Client: The target is a bacterial MoaD/ThiS family protein.

Target sequence: MSTDHVELMPVHVQLFGRYRDVAADEGVMLQMPRGATVADLVSELHERLPDQLPERPTIAINRRQAMDDQVLEASDEIALIPPVAGG

Starting binder: SELFFILLYYIALHADGVLKDPNNEELKEDLKDLAEQAIEIHKKEKLPDTVNEDFPDLGVSITLTASGDNYTFDIKKEDGEPVEVILTIKDKNQ

Predicted structure:
Amino acid sequence: MSTDHVELMPVHVQLFGRYRDVAADEGVMLQMPRGATVADLVSELHERLPDQLPERPTIAINRRQAMDDQVLEASDEIALIPPVAGG
Amino acid sequence: SELFFILLYYIALHADGVLKDPNNEELKEDLKDLAEQAIEIHKKEKLPDTVNEDFPDLGVSITLTASGDNYTFDIKKEDGEPVEVILTIKDKNQ
């Protein structure tokens, strides 16, 4: 993975449910490389919030649950939502 | 905004989870938190006192009603035997 020459864009992740208590904040701001995917975002969230997230957290973007390979846009409304047990 | 709609969807899913596991206090707390956060957005965006959304892929509908100090989420599951969950959150006036 090489990010040495990649432009960074700010990505704001809104936190909901218990994640607001864990982070003591309504959101977290991340700097992501241009072209980063939801999978890359999840990796960064695990680093920012260690041991606070399930392996596959629920990410919603623009009224839809996001796919791992979806490319992030600076205008995206991104939400991190607690999973539903069972299922 | 899209976040309100997202929260209604996950409120419905969490309510269904609570019905299936009624002793799960973690799910109940998550449901309450999501409902309170949806109320924050409802107030911020000045949405109508009654909002109804259908999620046919889940077989679920949800109606939010703001009346006085109370916000009521009426969640109806339509597949199989009808089940209804009513969650009432008392709002602190500002």
């Amino acid at each position: 993975m090489s990010t040495d020459h990649v432009e960074l864009m700010p990505v704001h992740v809104q936190l909901f449910g218990r994640y607001r208590d864990v982070a003591a904040d309504e959101g977290v701001m991340l700097q992501m490389p241009r072209g980063a995917t939801v999978a890359d975002l999840v990796s960064e969230l695990h680093e920012r919030l260690p041991d606070q997230l399930p392996e596959r957290p629920t990410i919603a973007i623009n009224r839809r649950q996001a796919m791992d390979d979806q490319v992030l846009e600076a205008s995206d409304e991104i939400a991190l939502i607690p999973p539903v047990a069972g299922g | 905004s899209e976040l309100f709609f997202i929260l209604l969807y996950y409120i419905a899913l969490h309510a269904d989870g609570v019905l299936k596991d009624p002793n799960n206090e973690e799910l109940k707390e998550d449901l309450k938190d999501l409902a309170e956060q949806a109320i924050e957005i409802h107030k911020k965006e000045k949405l109508p006192d009654t909002v109804n959304e259908d999620f046919p892929d889940l077989g679920v509908s949800i109606t939010l009603t703001a009346s006085g100090d109370n916000y009521t989420f009426d969640i109806k599951k339509e597949d199989g035997e009808p089940v209804e969950v009513i969650l009432t959150i008392k709002d602190k006036n500002q």

Consultant: All structures and outcomes here are computed predictions rather than measurements, so real binding may differ.

Client: The first trial is Leu3Tyr, in the binder's first helix, where leucine rests against the target's Gln14 and Phe16. What happens?

Consultant: It is predicted to be beneficial and becomes the parent. Tyrosine keeps both contacts and adds the target's Glu77 and Ala79, probably because its ring spans more surface.

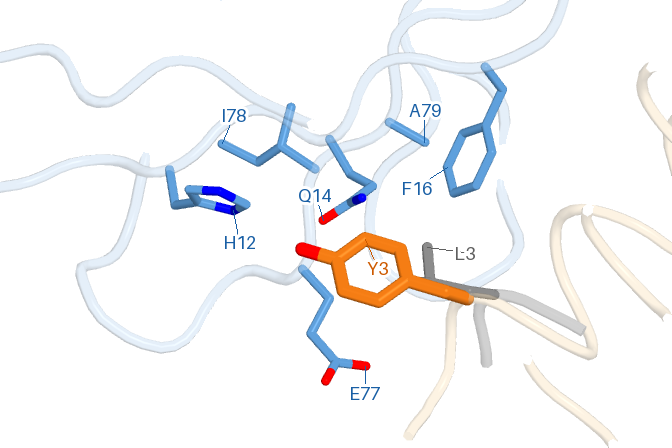
Leu3Tyr, with the old side chain gray, the new one orange, and target residues including Gln14, Phe16, Glu77 and Ala79 blue. The close-ups each come from a single predicted structure, whose polar contacts are dashed; the description keeps to bonds found in a majority of the models.

Client: What about His14Trp with Leu27Phe? Both original residues touch target Val84, and the histidine hydrogen-bonds to target Pro82's backbone.

Consultant: The modelled interaction gets much weaker, with no reliable placement of the binder. The larger rings may crowd this target loop, or the hydrogen bond may be missed.

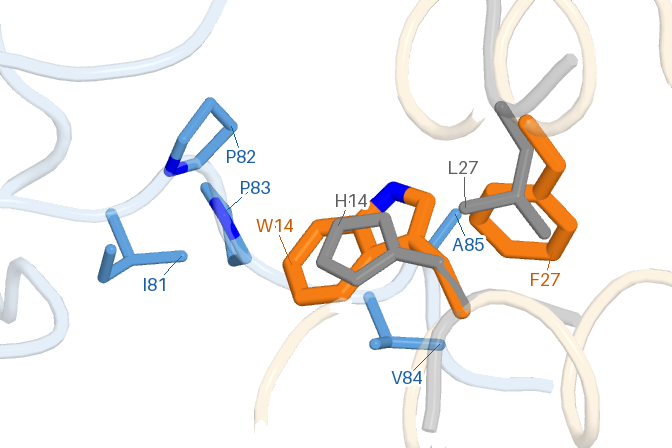
His14Trp and Leu27Phe beside target Pro82, Pro83 and Val84.

Client: And Glu2Asn with Gly17Arg? The glutamate forms a salt bridge with target Arg63 and a backbone hydrogen bond to target Glu77; the binder's glycine grazes target Val84.

Consultant: They are expected to hurt badly, and no trustworthy complex emerges. One possibility is that arginine cannot fit where glycine sits.

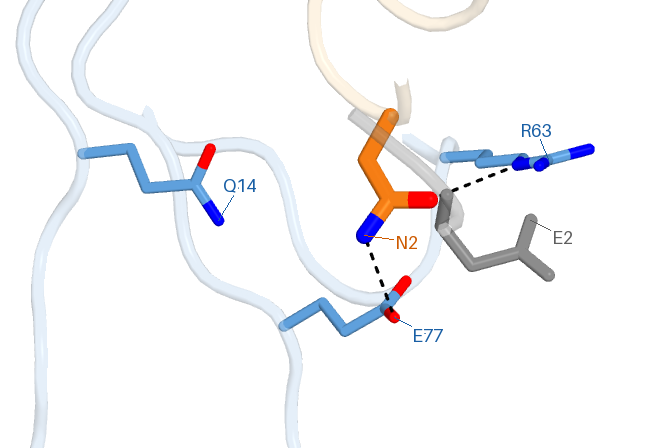
Glu2Asn near target Gln14, Arg63 and Glu77.

Client: In the second helix, how do Asp30Asn and Gln37Trp fare? Aspartate pairs with target Arg18; glutamine touches the target's Phe16 and Arg20 and hydrogen-bonds to its Gly17 backbone.

Consultant: They come out far behind in the prediction, without a dependable arrangement. Losing the charge or replacing a slim polar group with a bulky ring could each explain it.

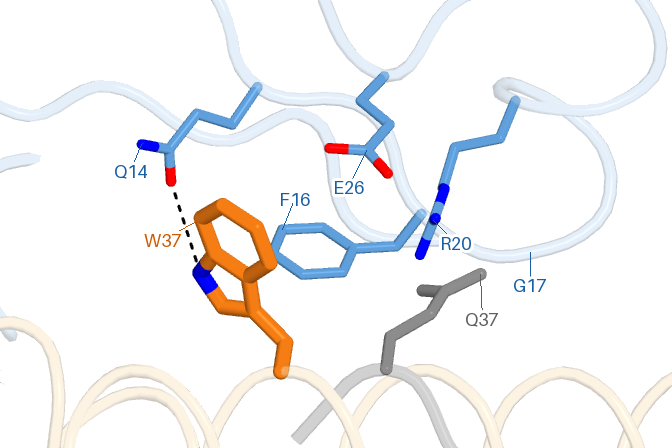
Gln37Trp near target Phe16, Gly17 and Arg20.

Client: Next come Ser1Asn and Lys44Asn. Serine only brushes target Glu77, and lysine has no consistent partner.

Consultant: The pair is predicted to be strongly deleterious, leaving the binder's position uncertain. The contacts don't explain why.

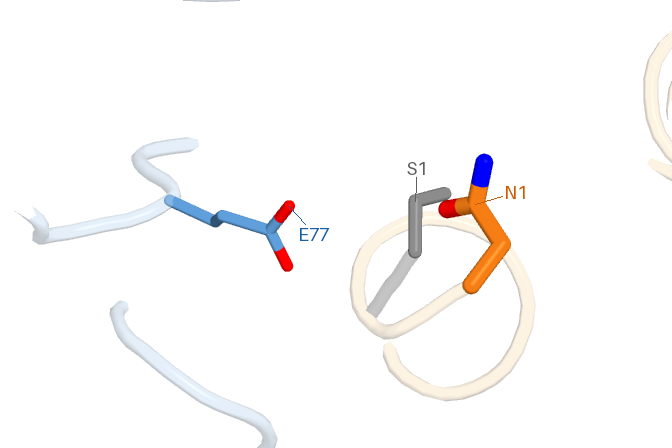
Ser1Asn beside target Glu77.

Client: What of the binder edits Glu26Gln and Glu40Gln? These glutamates form salt bridges with target Arg18 and Arg20 respectively, though the latter also lies near the target's own Glu26.

Consultant: They are predicted to weaken binding greatly, with no convincing complex. Glutamine keeps the size but drops the charge, suggesting that at least one of those arginines needs its acidic partner.

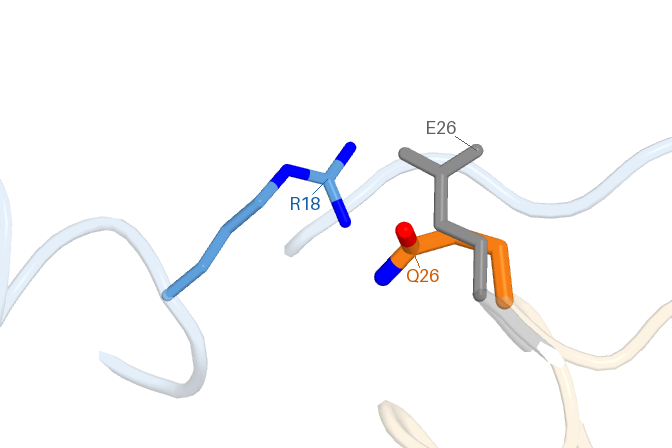
Binder edit Glu26Gln beside target Arg18.

Client: How about Ser1Gly with Lys44Tyr, again replacing residues that make little or no contact?

Consultant: This also falls far behind in the prediction and yields no reliable structure. The interface offers no clear reason.

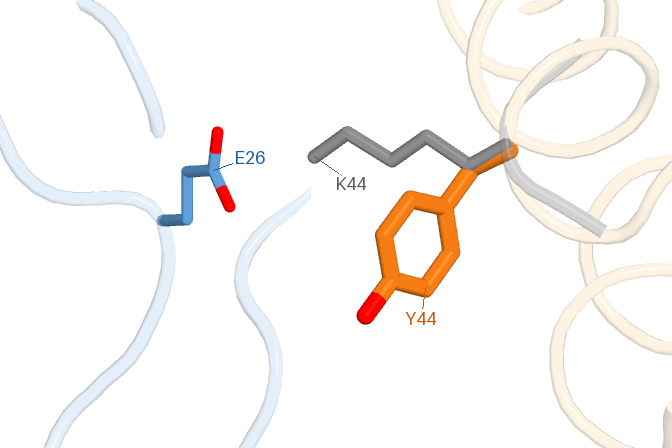
Lys44Tyr near the target's Glu26.

Client: And Leu27Phe with Gln37Ser? Leucine meets target Val84, while glutamine reaches the target's Phe16, Gly17 and Arg20.

Consultant: Modelled binding gets much weaker, and the geometry is unresolved. Serine may be too short for glutamine's hydrogen bond, or phenylalanine too bulky; neither edit is tested alone.

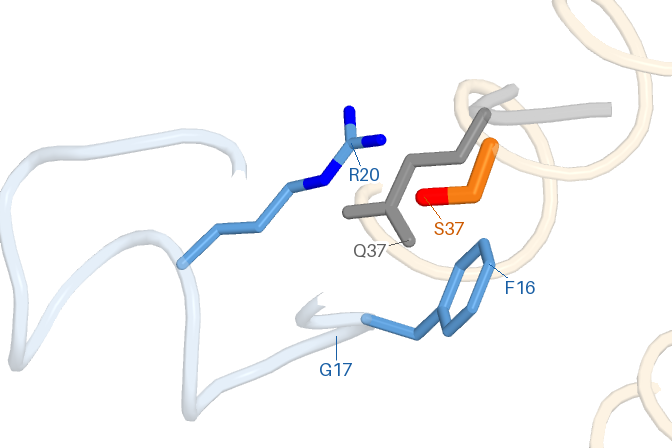
Gln37Ser near target Phe16, Gly17 and Arg20.

Client: Back in the first helix, what do Ile6Arg and Leu7Val do? Isoleucine touches target Ala79, and leucine target Phe16.

Consultant: They are predicted to strengthen binding greatly and join Tyr3 in the parent. Arg6 lies against the target's Phe16, hydrogen-bonds to its Gln14 and forms a salt bridge with its Glu77, while Val7 still touches Phe16.

Elsewhere, binder Tyr3 gains a hydrogen bond to target Leu15's backbone, and binder Tyr9 and Tyr10 meet target Arg63 and Phe16 respectively. Binder Glu2 loses its salt bridge and hydrogen bond. The helix seems to settle better around Phe16, though neither edit can take sole credit.

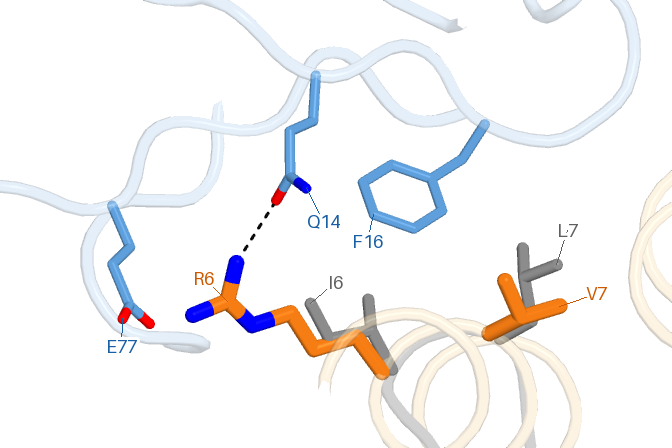
Ile6Arg and Leu7Val beside target Gln14, Phe16 and Glu77.

Client: What about Asp30Met alone? The aspartate pairs with target Arg18 and rests on target Pro82.

Consultant: It is expected to hurt severely, and the binder finds no clear position. As a single edit, it points more directly to the value of a negative charge beside Arg18.

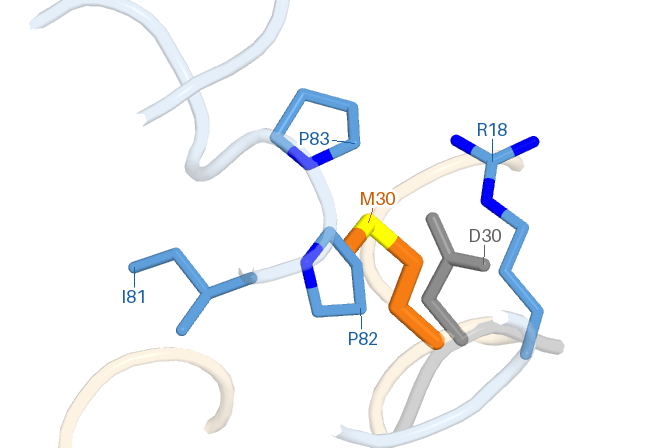
Asp30Met near target Arg18 and Pro82.

Client: Then Arg6Ala with Lys44Arg? The arginine contacts target Gln14, Phe16 and Glu77; the lysine now skims target Glu26.

Consultant: The prediction puts them far behind the parent, with no dependable complex. Alanine is probably too small to reach those partners, although the edit at position 44 may contribute.

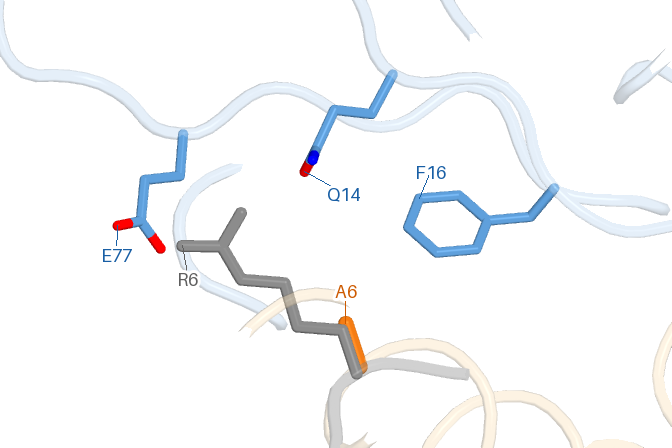
Arg6Ala beside target Gln14, Phe16 and Glu77.

Client: How do Tyr9Met and Asp30Ser fare? Tyrosine leans on target Arg63, and aspartate on target Arg18 and Pro82.

Consultant: The modelled interaction gets far weaker. Met9 keeps the Arg63 contact, and Ser30 keeps Pro82 and hydrogen-bonds to target Pro83's backbone, but the salt bridge disappears. Binder Leu13 and His14 also lose their packing against target Val84 and Pro82 respectively. The new hydrogen bond apparently cannot make up for these losses.

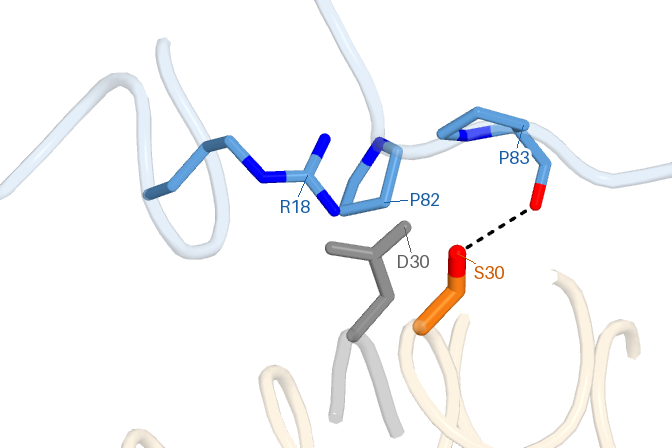
Asp30Ser near target Arg18, Pro82 and Pro83.

Client: What of His14Asp with Glu26Asp? Histidine nestles against the target loop from Ile81 to Val84, hydrogen-bonding to its backbone; the binder's glutamate pairs with target Arg18.

Consultant: They are predicted to be highly deleterious, with no credible placement. Aspartate lacks histidine's ring and hydrogen-bond donor, which likely matters here, and the shorter acid at position 26 may reach Arg18 poorly.

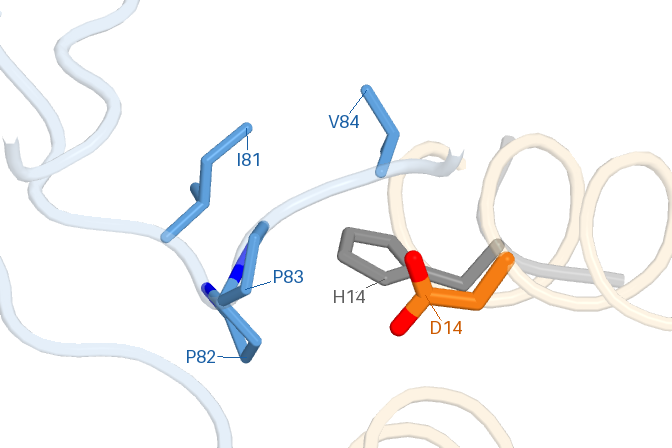
His14Asp beside target Ile81, Pro82, Pro83 and Val84.

Client: And His14Asp with Glu26Gln, starting from those same contacts?

Consultant: Again predicted binding is much weaker and the complex uncertain. The shared His14Asp is a plausible cause, but both trials also alter a partner of target Arg18.

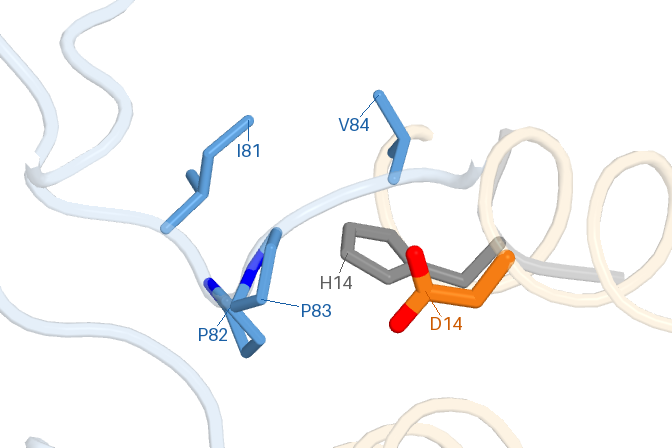
His14Asp against the target loop from Ile81 to Val84.

Client: What does Tyr9Gln do alone, where the ring lies against target Arg63?

Consultant: It is expected to hurt greatly, leaving no reliable arrangement. A flat aromatic face probably supports arginine better than a flexible chain does, which also fits the methionine trial.

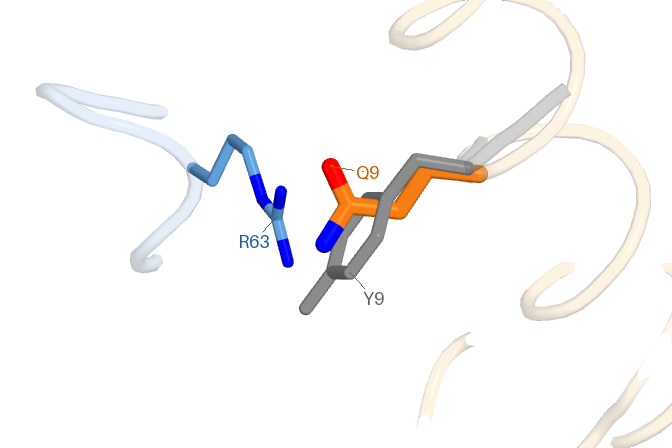
Tyr9Gln beside target Arg63.

Client: How about Phe5Val with Arg6Leu? Phenylalanine hardly reaches target Arg63; arginine touches target Phe16 and makes polar bonds to target Gln14 and Glu77.

Consultant: This pair comes out ahead in the prediction, and both edits enter the parent. Val5 remains marginal, while Leu6 presses against the target's Phe16, Arg63 and Glu77. Arginine's polar bonds thus look dispensable, and filling this space may matter more, although the valine could share the credit.

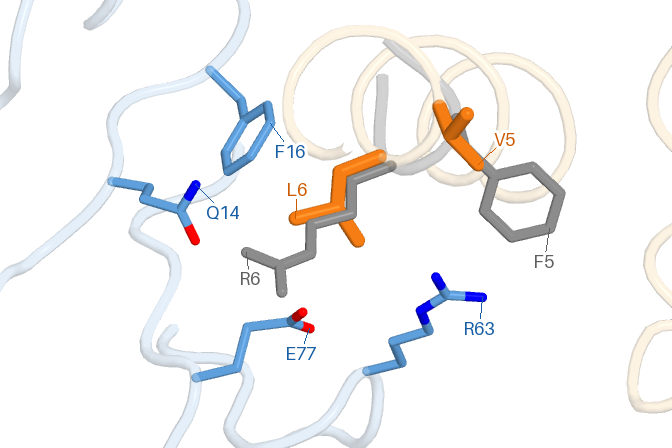
Arg6Leu and Phe5Val near target Gln14, Phe16, Arg63 and Glu77.

Client: What happens with Tyr10Met and Asp33Trp? Tyrosine covers the target's Phe16, Ala60, Ala79 and Ile81. Aspartate touches its Gly17 and Arg18 and makes a backbone hydrogen bond to its Arg20.

Consultant: They are predicted to weaken binding sharply, with no settled geometry. Methionine may cover the hydrophobic patch less fully, and tryptophan may crowd the arginine-bearing loop.

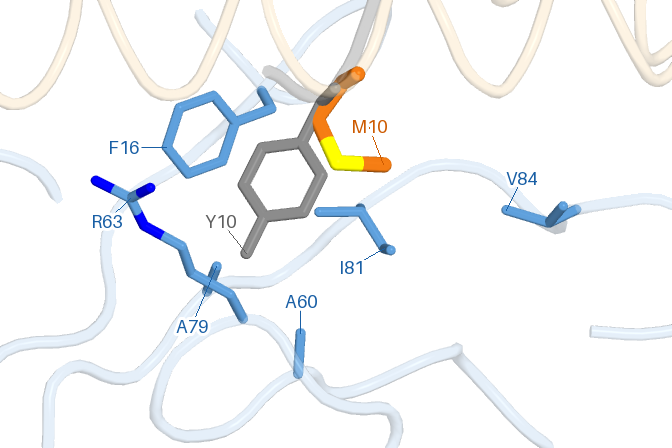
Tyr10Met among target Phe16, Ala60, Ala79 and Ile81.

Client: And Tyr10Asp with Leu13Val? Tyrosine sits on that same patch, and leucine on target Val84.

Consultant: The modelled interaction becomes far weaker, and the binder cannot be placed with confidence. Burying a charge among nonpolar groups is probably costly, and valine may fall short of Val84.

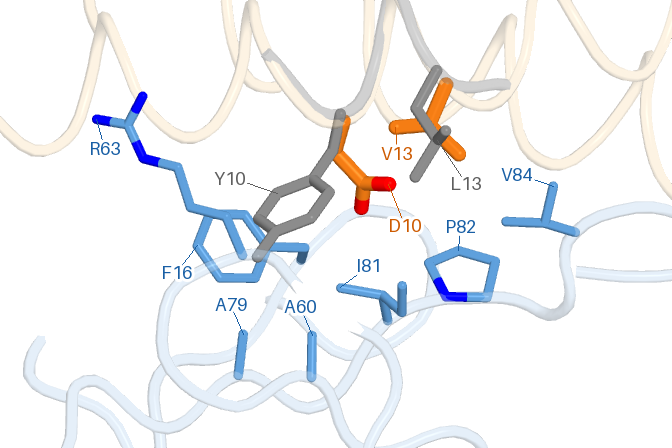
Tyr10Asp and Leu13Val near target Phe16, Ile81 and Val84.

Client: Which design is best overall?

Consultant: The one carrying Leu3Tyr, Phe5Val, Ile6Leu and Leu7Val, which comes out far ahead of the start in the prediction.

Final binder: SEYFVLVLYYIALHADGVLKDPNNEELKEDLKDLAEQAIEIHKKEKLPDTVNEDFPDLGVSITLTASGDNYTFDIKKEDGEPVEVILTIKDKNQ

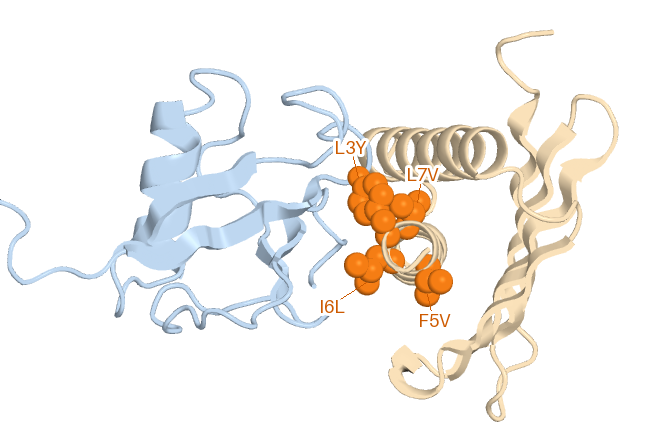
The whole final complex, with the target pale blue, the binder pale orange and side chains that differ from the start as orange spheres.

Client: So what does this target want from a binder?

Consultant: The predictions favor a snug cluster around target Phe16, with tyrosines at binder positions 3 and 10, leucine at 6 and valine at 7. They also favor binder Tyr9 against target Arg63, and binder Leu13 and His14 on the loop around target Val84, with histidine hydrogen-bonding to the backbone.

On the second helix, they favor acids facing the target's arginines: Asp30 for Arg18, and Glu36 and Glu40 for Arg20, though position 36 is untested. Binder Gln37 adds hydrogen bonds to the target's backbone.

They disfavor neutralizing the tested acids, removing the rings at binder positions 9 and 10, shrinking position 6 to alanine, and adding large aromatics at 14, 27, 33 or 37. Most of these warnings rest on paired edits, so those for positions 9 and 30 are the firmest.